# A nanobody at the asparagine loop of THAP domain-containing protein 1

Just past the end of a helix in THAP domain-containing protein 1, from Clupeocephala, sits an asparagine whose amide can both give and accept hydrogen bonds. All three binding loops (CDRs) of the starting nanobody converged on it. Every structure and outcome here was computed, and nothing was measured in a lab.

Target sequence: MVITCIVKGCDNKQKVYSTVMFHRIPTHHKRRKVWLAVLNMDPTTPVQMLKNWHVCSEHFTQQDYTSTGLCLKDTTTPTIFKSPTEQSGSSPDAVSKRLY

Starting nanobody: QVQLQESGGGLVQAGGSLRLSCAASGSISSDDAMGWYRQAPGKQRELVAVIHLHIPVYADSVKGRFTISRDNAKNTVYLQMDSLRPEDTAVYYCNALVSGKYLYMYWGQGTQVTVSS

Predicted starting complex, target first:
Amino acid sequence: MVITCIVKGCDNKQKVYSTVMFHRIPTHHKRRKVWLAVLNMDPTTPVQMLKNWHVCSEHFTQQDYTSTGLCLKDTTTPTIFKSPTEQSGSSPDAVSKRLY
Amino acid sequence: QVQLQESGGGLVQAGGSLRLSCAASGSISSDDAMGWYRQAPGKQRELVAVIHLHIPVYADSVKGRFTISRDNAKNTVYLQMDSLRPEDTAVYYCNALVSGKYLYMYWGQGTQVTVSS
């Protein structure tokens, strides 16, 4: 009953006072296949299973929205997901090397 | 823990062809989607093609000219680019999606494609 983002691990839920928006997967056959592919989901998933599936606004850039900020542009796909790469070891080793 | 290495970019005349390769290493399954995005100067990064479970999906701008394929034995995805146009000039990024605790997105470093008129 509660609208929930279907992106794995996201778990955002629609709430009355939230600024997070929720978008249905497109029903147009071409757009639907693109979205399923970029969500790492089975591209043969039946349309009837997708009726209540939503992707929240955190997976889109501001440029993905029309000028009102309320609707996605026709060519948009979700592109913002968790990045597993976390490289932050820039300072301790640099200080140590200076002693030589 | 997936690393992506693109190759095959370069300078080509309009109407020419290039083949891009992206070798994946690490914990990636043949069931995970792989694909290509591109970014031209001053433009937003855009989808070019994705292949998932042997099903290719293309952007309208490249359909009929580009072909995505994947060799699961080598963990490598290819983009055959034919009938190249100056507007195809961009940095091309390999991309992979891996489902773990979260949906993770991995990017390559990019390879430049320049199509001269």

Numbering runs sequentially along each chain, without an antibody scheme, which makes that asparagine the target's Asn40. At each step, a script made substitutions in the best binder so far, called the reference.

## Around Asn40 and Lys82

Step 1, I28V+L97M, was predicted to improve binding. In the binder's CDR3, Leu97 had rested against target Val38, Asn40 and Phe81. Met97 let go of Val38 but added a backbone hydrogen bond to Asn40, perhaps because its unbranched side chain let the loop settle differently. Binder His52 also reached target Ala37, while Leu47 lost target Val38 and Leu103 lost a backbone bond to target Lys82. Position 28 in CDR1 made no lasting contact, so Met97 is the likelier contributor, though it was not tested alone. This variant became the reference.

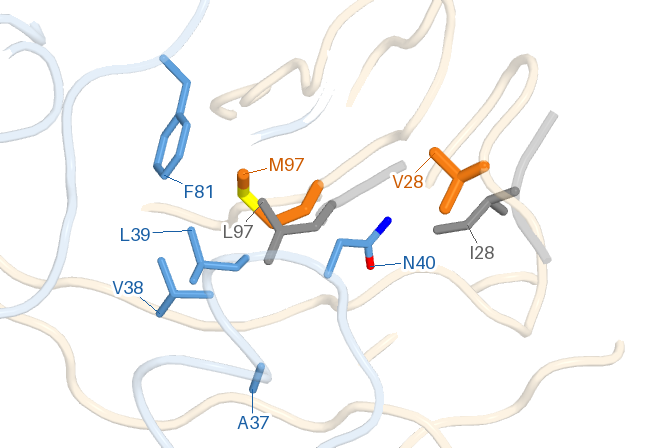
L97M and I28V, with old side chains in gray, new ones in orange, and target residues including Val38, Asn40 and Phe81 in blue. These views use one predicted model apiece and draw its polar contacts as dashes; the text goes by what most predictions agree on, which may be fewer bonds.

With Y102L+Y104F in step 2, the modelled interaction got weaker. Within CDR3, Leu102 kept the tyrosine's contacts with target Gly9 and Lys82, and Phe104 extended from target Lys82 to Ser83 and Pro84. Both substitutions removed a hydroxyl, which may matter beside a charged lysine, but the contacts do not explain the loss.

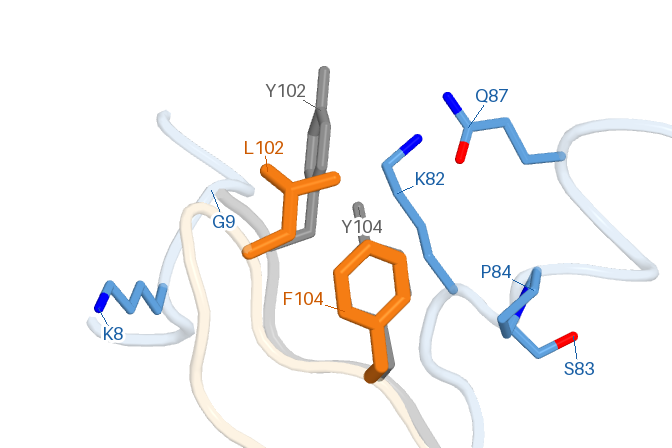
Y102L and Y104F beside target Gly9, Lys82, Ser83 and Pro84.

Step 3 tried S30K, which was predicted to be harmless but no help. Neither serine nor lysine at this CDR1 position held on to the target, and the reference stayed.

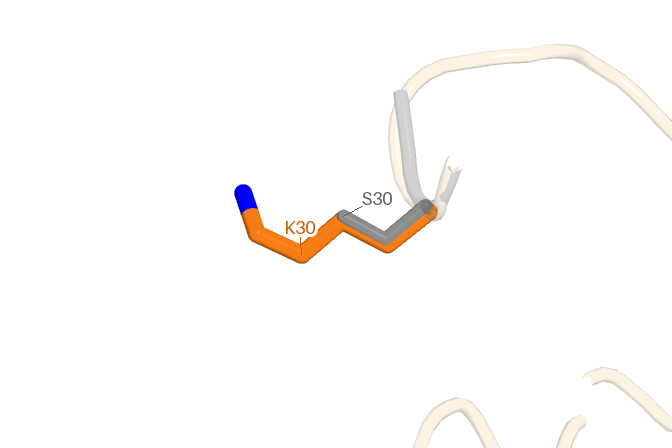
S30K, with no target residue near enough to draw.

A33Q+Y102S+Y106W, in step 4, was predicted to destabilize the complex. Gln33 in CDR1 kept the backbone bond to target Asn40 and leaned onto Ala37, which binder Val50 and His52 no longer touched. The longer side chain may have crowded them out. In CDR3, Ser102 gained a hydrogen bond to target Lys82 but left Gly9, while Trp106 lay on target Pro84 as the tyrosine had.

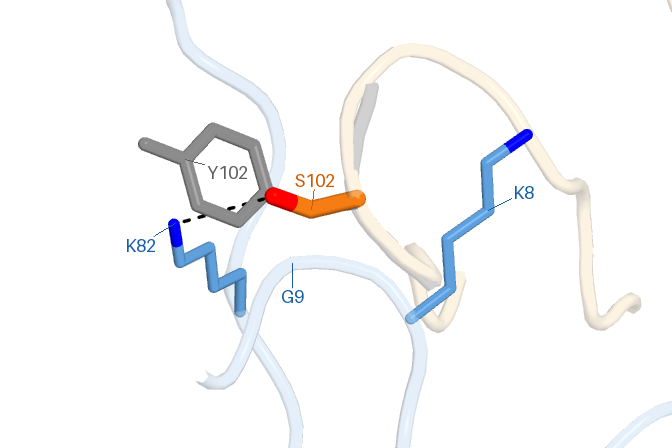
Y102S next to target Lys8, Gly9 and Lys82.

## The loops on either side of the site

Step 5 paired H52L with Y104W and left predicted binding about the same. His52 in CDR2 had hydrogen-bonded to target Asn40 and the Met41 backbone. Leucine's side chain cannot do that, and it also lost target Ala37, though it still lay against Asn40, Met41 and Pro43. Meanwhile Trp104 spread across target Lys82, Ser83 and Pro84, and binder Met105 gained a backbone bond to Ser83. Gains in one loop may have offset losses in the other.

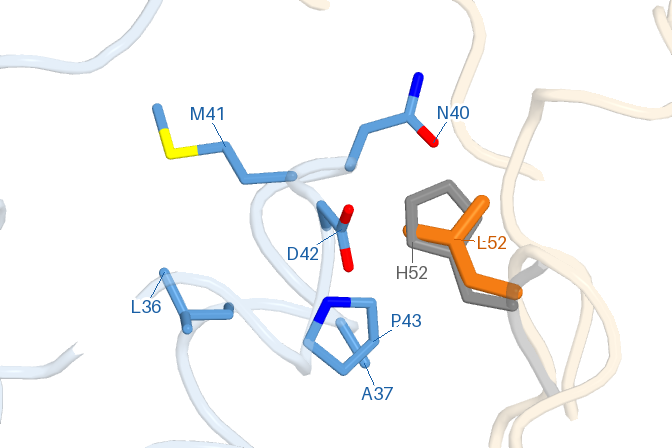
H52L among target Ala37, Asn40, Met41 and Pro43.

M105N, in step 6, made no real difference to the modelled interaction. The CDR3 methionine had touched target Thr79 and Phe81. Asn105 stayed on Phe81, hydrogen-bonded to the Thr79 backbone and paired its own backbone with target Lys82. Elsewhere, the salt bridge from binder Asp60 to target Lys30 disappeared, possibly cancelling any benefit. The reference was unchanged.

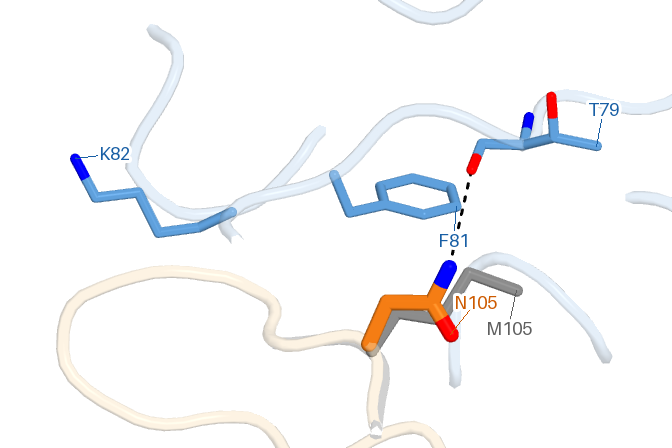
M105N near target Thr79, Phe81 and Lys82.

Step 7, D32L+L53F+Y104S, was predicted to impair binding severely, and no reliable binding arrangement emerged. In the reference, Asp32 of CDR1 hydrogen-bonded to target Asn40, Leu53 of CDR2 touched target Asp42, and Tyr104 lay along target Lys82. Losing the carboxylate, adding bulk beside Asp42 or removing the tyrosine ring could each have contributed.

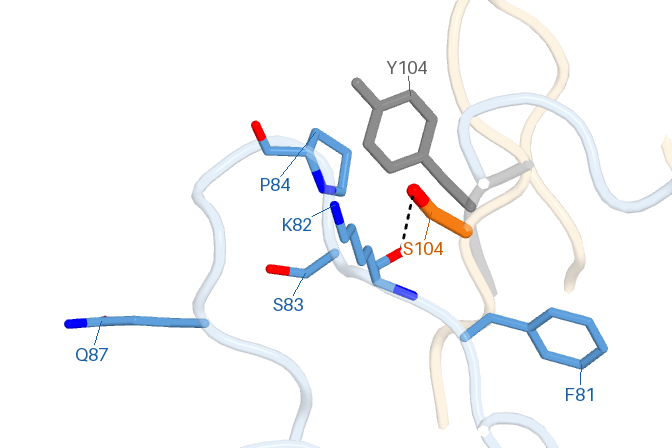
Y104S with target Phe81, Lys82, Ser83 and Pro84.

After H52W+G100R in step 8, the modelled interaction was far weaker, with no trustworthy placement of the binder. Tryptophan may be too large for the histidine's spot between target Ala37 and Pro43. In CDR3, Gly100 had made a backbone bond to target Lys8, so arginine there would add both bulk and positive charge near a lysine.

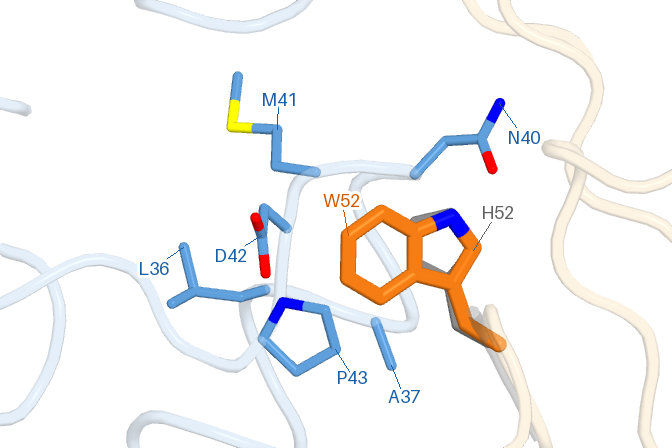
H52W laid onto the earlier design's pose, near target Ala37, Asn40, Met41 and Pro43.

Step 9 combined A33H with Y104N and was predicted to be very harmful. The complex could not be modelled with confidence, so explanations rest on the reference. A histidine ring might crowd the place where binder Ala33 bonded to target Asn40, and asparagine offers much less surface to target Lys82 than tyrosine did.

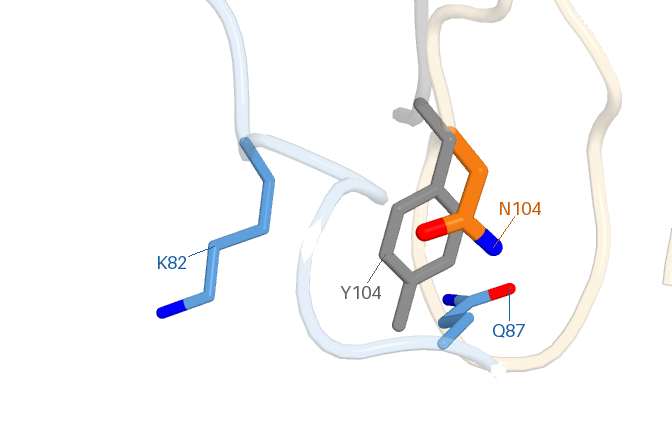
Y104N laid onto the earlier design's pose, with target Lys82 and Gln87.

## The hydrophobic patch and the Lys8 loop

In step 10, V57A+L103V was predicted to impair binding. Leu103 in CDR3 had nestled against target Val7, Leu39 and Phe81. The shorter valine kept the backbone bond to target Lys8 and now packed against that residue, but fell short of Leu39. Ala57 in CDR2 still met target Lys33 and Val34. Binder Leu47 and Met97 picked up target Val34 and Val38, respectively, which apparently did not make up for the smaller side chains.

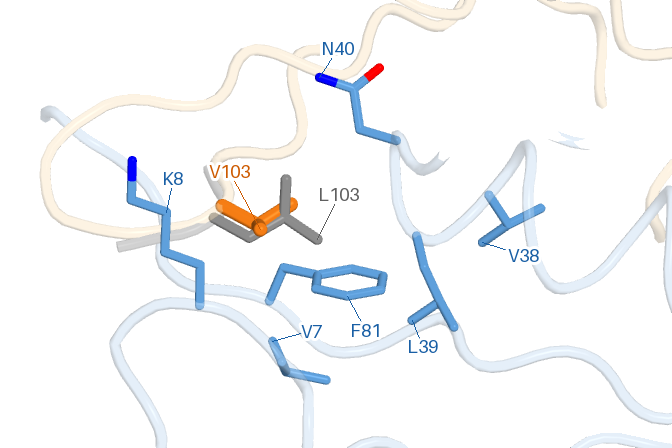
L103V facing target Val7, Lys8, Leu39 and Phe81.

The modelled interaction weakened with L53G+G100S+K101H in step 11. Gly53 gave up the leucine's contact with target Asp42, and neighboring His52 lost its bond to the target's Met41 backbone, suggesting a looser CDR2. Binder Ala33 gained some packing on target Asn40. In CDR3, Ser100 preserved the backbone bond to target Lys8, and His101 only grazed Lys8 and Gly9, like the lysine before it.

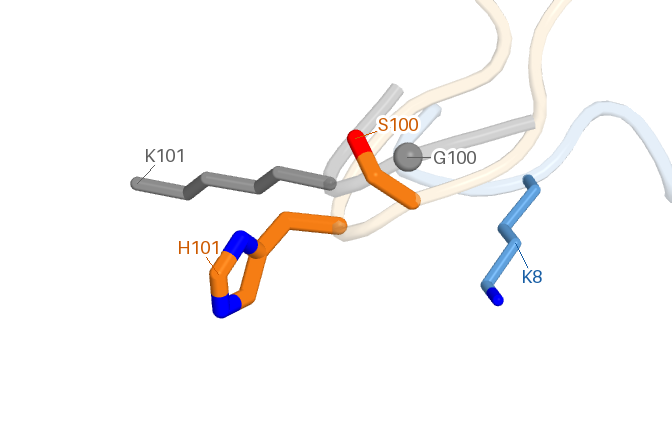
G100S and K101H beside target Lys8.

Step 12, S99R+K101P, was predicted to be harmful. In CDR3, Ser99 had hydrogen-bonded to target Asn40, and Arg99 bonded to that residue's backbone instead. Pro101 remained at the fringe of the interface. Extra positive charge near target Lys8 or a stiffened loop could be responsible, but the contacts do not settle it.

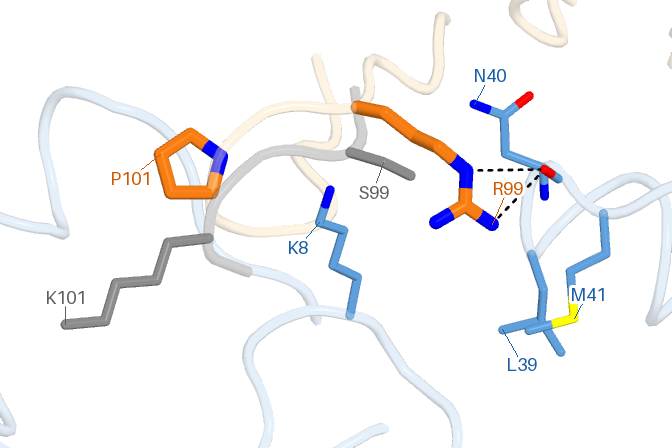
S99R and K101P with target Lys8, Leu39, Asn40 and Met41.

L103W, alone in step 13, was predicted to destabilize the complex greatly. Tryptophan kept the leucine's partners and added packing on target Lys8 and Met41, but the whole binder shifted. Its His52 left target Pro43, its Ala33 pressed on Asn40, and its framework Tyr37 met target Thr77 and Thr79. The large ring probably could not fit without displacing the rest of the interface, so touching more residues was no advantage.

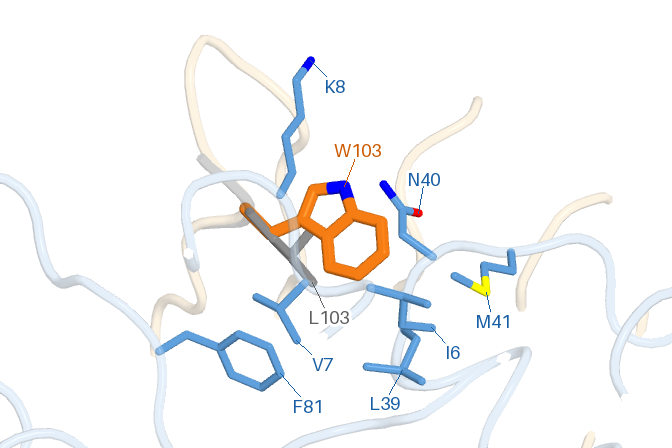
L103W among target Val7, Lys8, Leu39, Met41 and Phe81.

## From the CDR2 rim to Phe81

Y58F, in step 14, was predicted to be neutral. Either ring at this CDR2 position only brushed target Lys30, so the hydroxyl seems to have had little to do. The reference stayed.

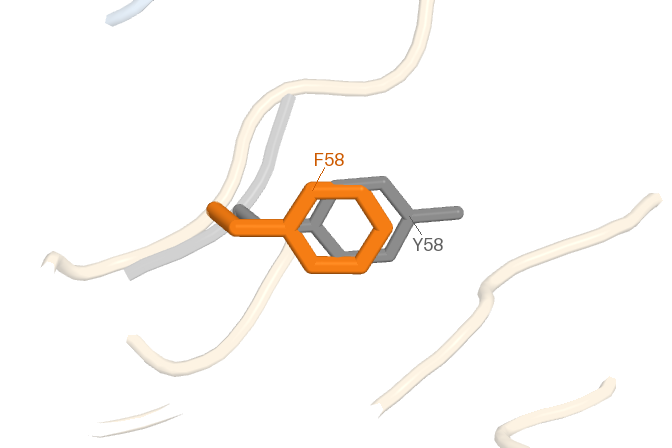
Y58F, with no target residue close enough to be shown.

Step 15 brought D32P+Y102F+L103I, and the modelled interaction became much weaker, leaving no dependable pose. Proline removed the binder carboxylate that had bonded to target Asn40, and phenylalanine dropped a hydroxyl near target Lys82. Isoleucine branches closer to the backbone than leucine and may fit the target's Val7, Leu39 and Phe81 patch less well. Their separate effects are unknown.

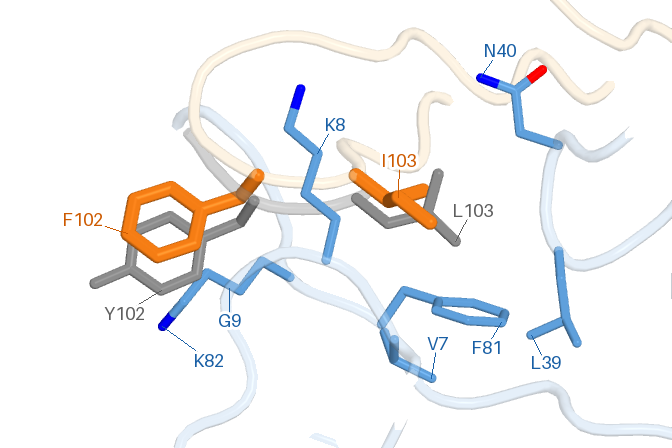
Y102F and L103I near target Val7, Gly9, Leu39, Phe81 and Lys82.

With M105S in step 16, the modelled interaction got stronger. Serine gave up the methionine's contact with target Thr79, stayed against Phe81 and formed a backbone-to-backbone hydrogen bond with Lys82. A small side chain may let the two backbones pair more comfortably. Asn105 had made the same bond without a net gain, though it also lost a salt bridge, so the bond alone is no guarantee. Ser105 was carried into the new reference.

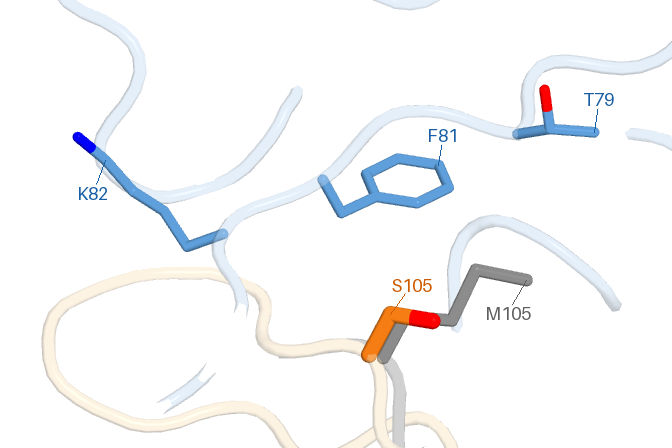
M105S alongside target Thr79, Phe81 and Lys82.

## CDR1 and its neighbors

Step 17, D31N+A33S+S99N, was predicted to be helpful. Ser33 kept the backbone bond to target Asn40, packed against it and added a hydrogen bond to the backbone of target Ala37. A hydroxyl is a compact partner for backbone exposed near a helix end. Asn99 traded the serine's bond to Asn40 for contact with target Lys8, and binder His52 also lost its bond to Asn40. Position 31 only skimmed Asn40, before and after. Ser33 is a plausible source of the gain but was not isolated, and all three substitutions entered the reference.

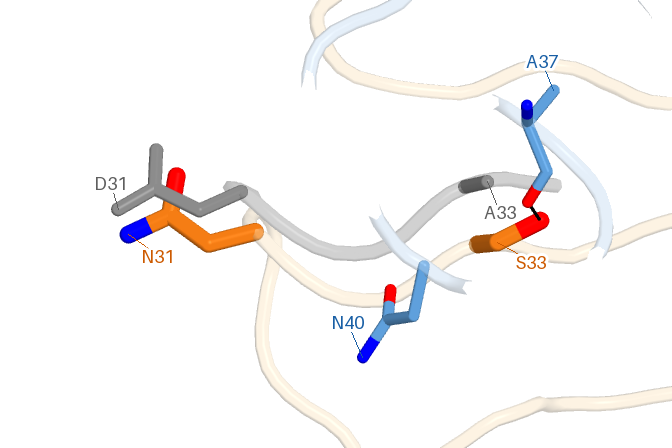
D31N and A33S next to target Ala37 and Asn40.

S30K+H54G, in step 18, left predicted binding essentially unchanged. Neither position, in CDR1 or CDR2, had a persistent target contact before or after, and the pair was not kept.

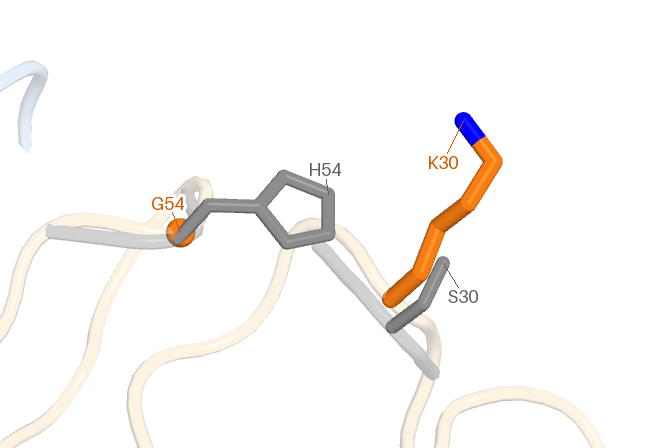
S30K and H54G, with no target residue within drawing range.

## What this target wants from a binder

The best design was the reference from step 17, carrying I28V+D31N+A33S+L97M+S99N+M105S. Its interface was modelled with confidence, and it was predicted to bind far better than the starting nanobody.

Final nanobody: QVQLQESGGGLVQAGGSLRLSCAASGSVSSNDSMGWYRQAPGKQRELVAVIHLHIPVYADSVKGRFTISRDNAKNTVYLQMDSLRPEDTAVYYCNAMVNGKYLYSYWGQGTQVTVSS

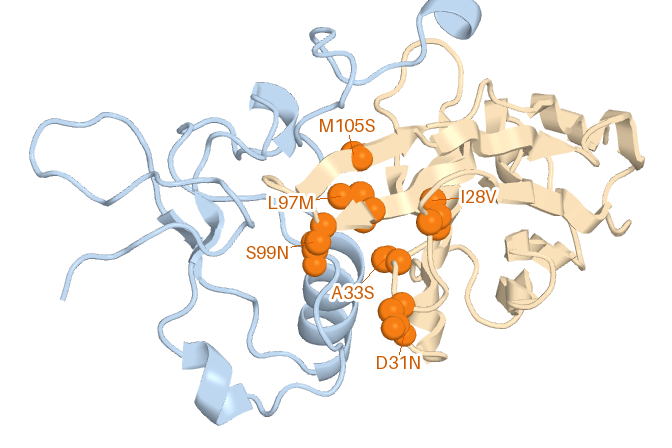
The final complex, with the target in pale blue, the binder in pale orange and side chains that differ from the start as orange spheres.

Around target Asn40, the predictions favor compact polar partners backed by flexible packing: Asp32 for a hydrogen bond, a small residue such as serine at 33, and Met97 reaching toward target Phe81. His52 suits the target stretch from Ala37 to Pro43, with binder Val50, Leu53, Ile55 and Val57 supplying nonpolar contacts nearby. The framework bonds, Gln44 to target Thr61 and Asp64 and Asp60 to target Lys30, were retained but never tested by substitution.

In CDR3, the predictions favor leucine at 103 against target Val7, Leu39 and Phe81, and backbone bonds from positions 100 and 103 to target Lys8. Along target Phe81 to Pro84, they favor a small serine at 105 pairing backbones with Lys82, and aromatic rings at 102, 104 and 106, all tyrosines in the best design.

The clearest thing to avoid is tryptophan at 103. On evidence from combined substitutions only, the predictions also disfavor β-branched residues at 103, bulk at 33, tryptophan at 52, arginine at 99 or 100, small polar residues at 104, and the loss of Asp32 or Tyr102.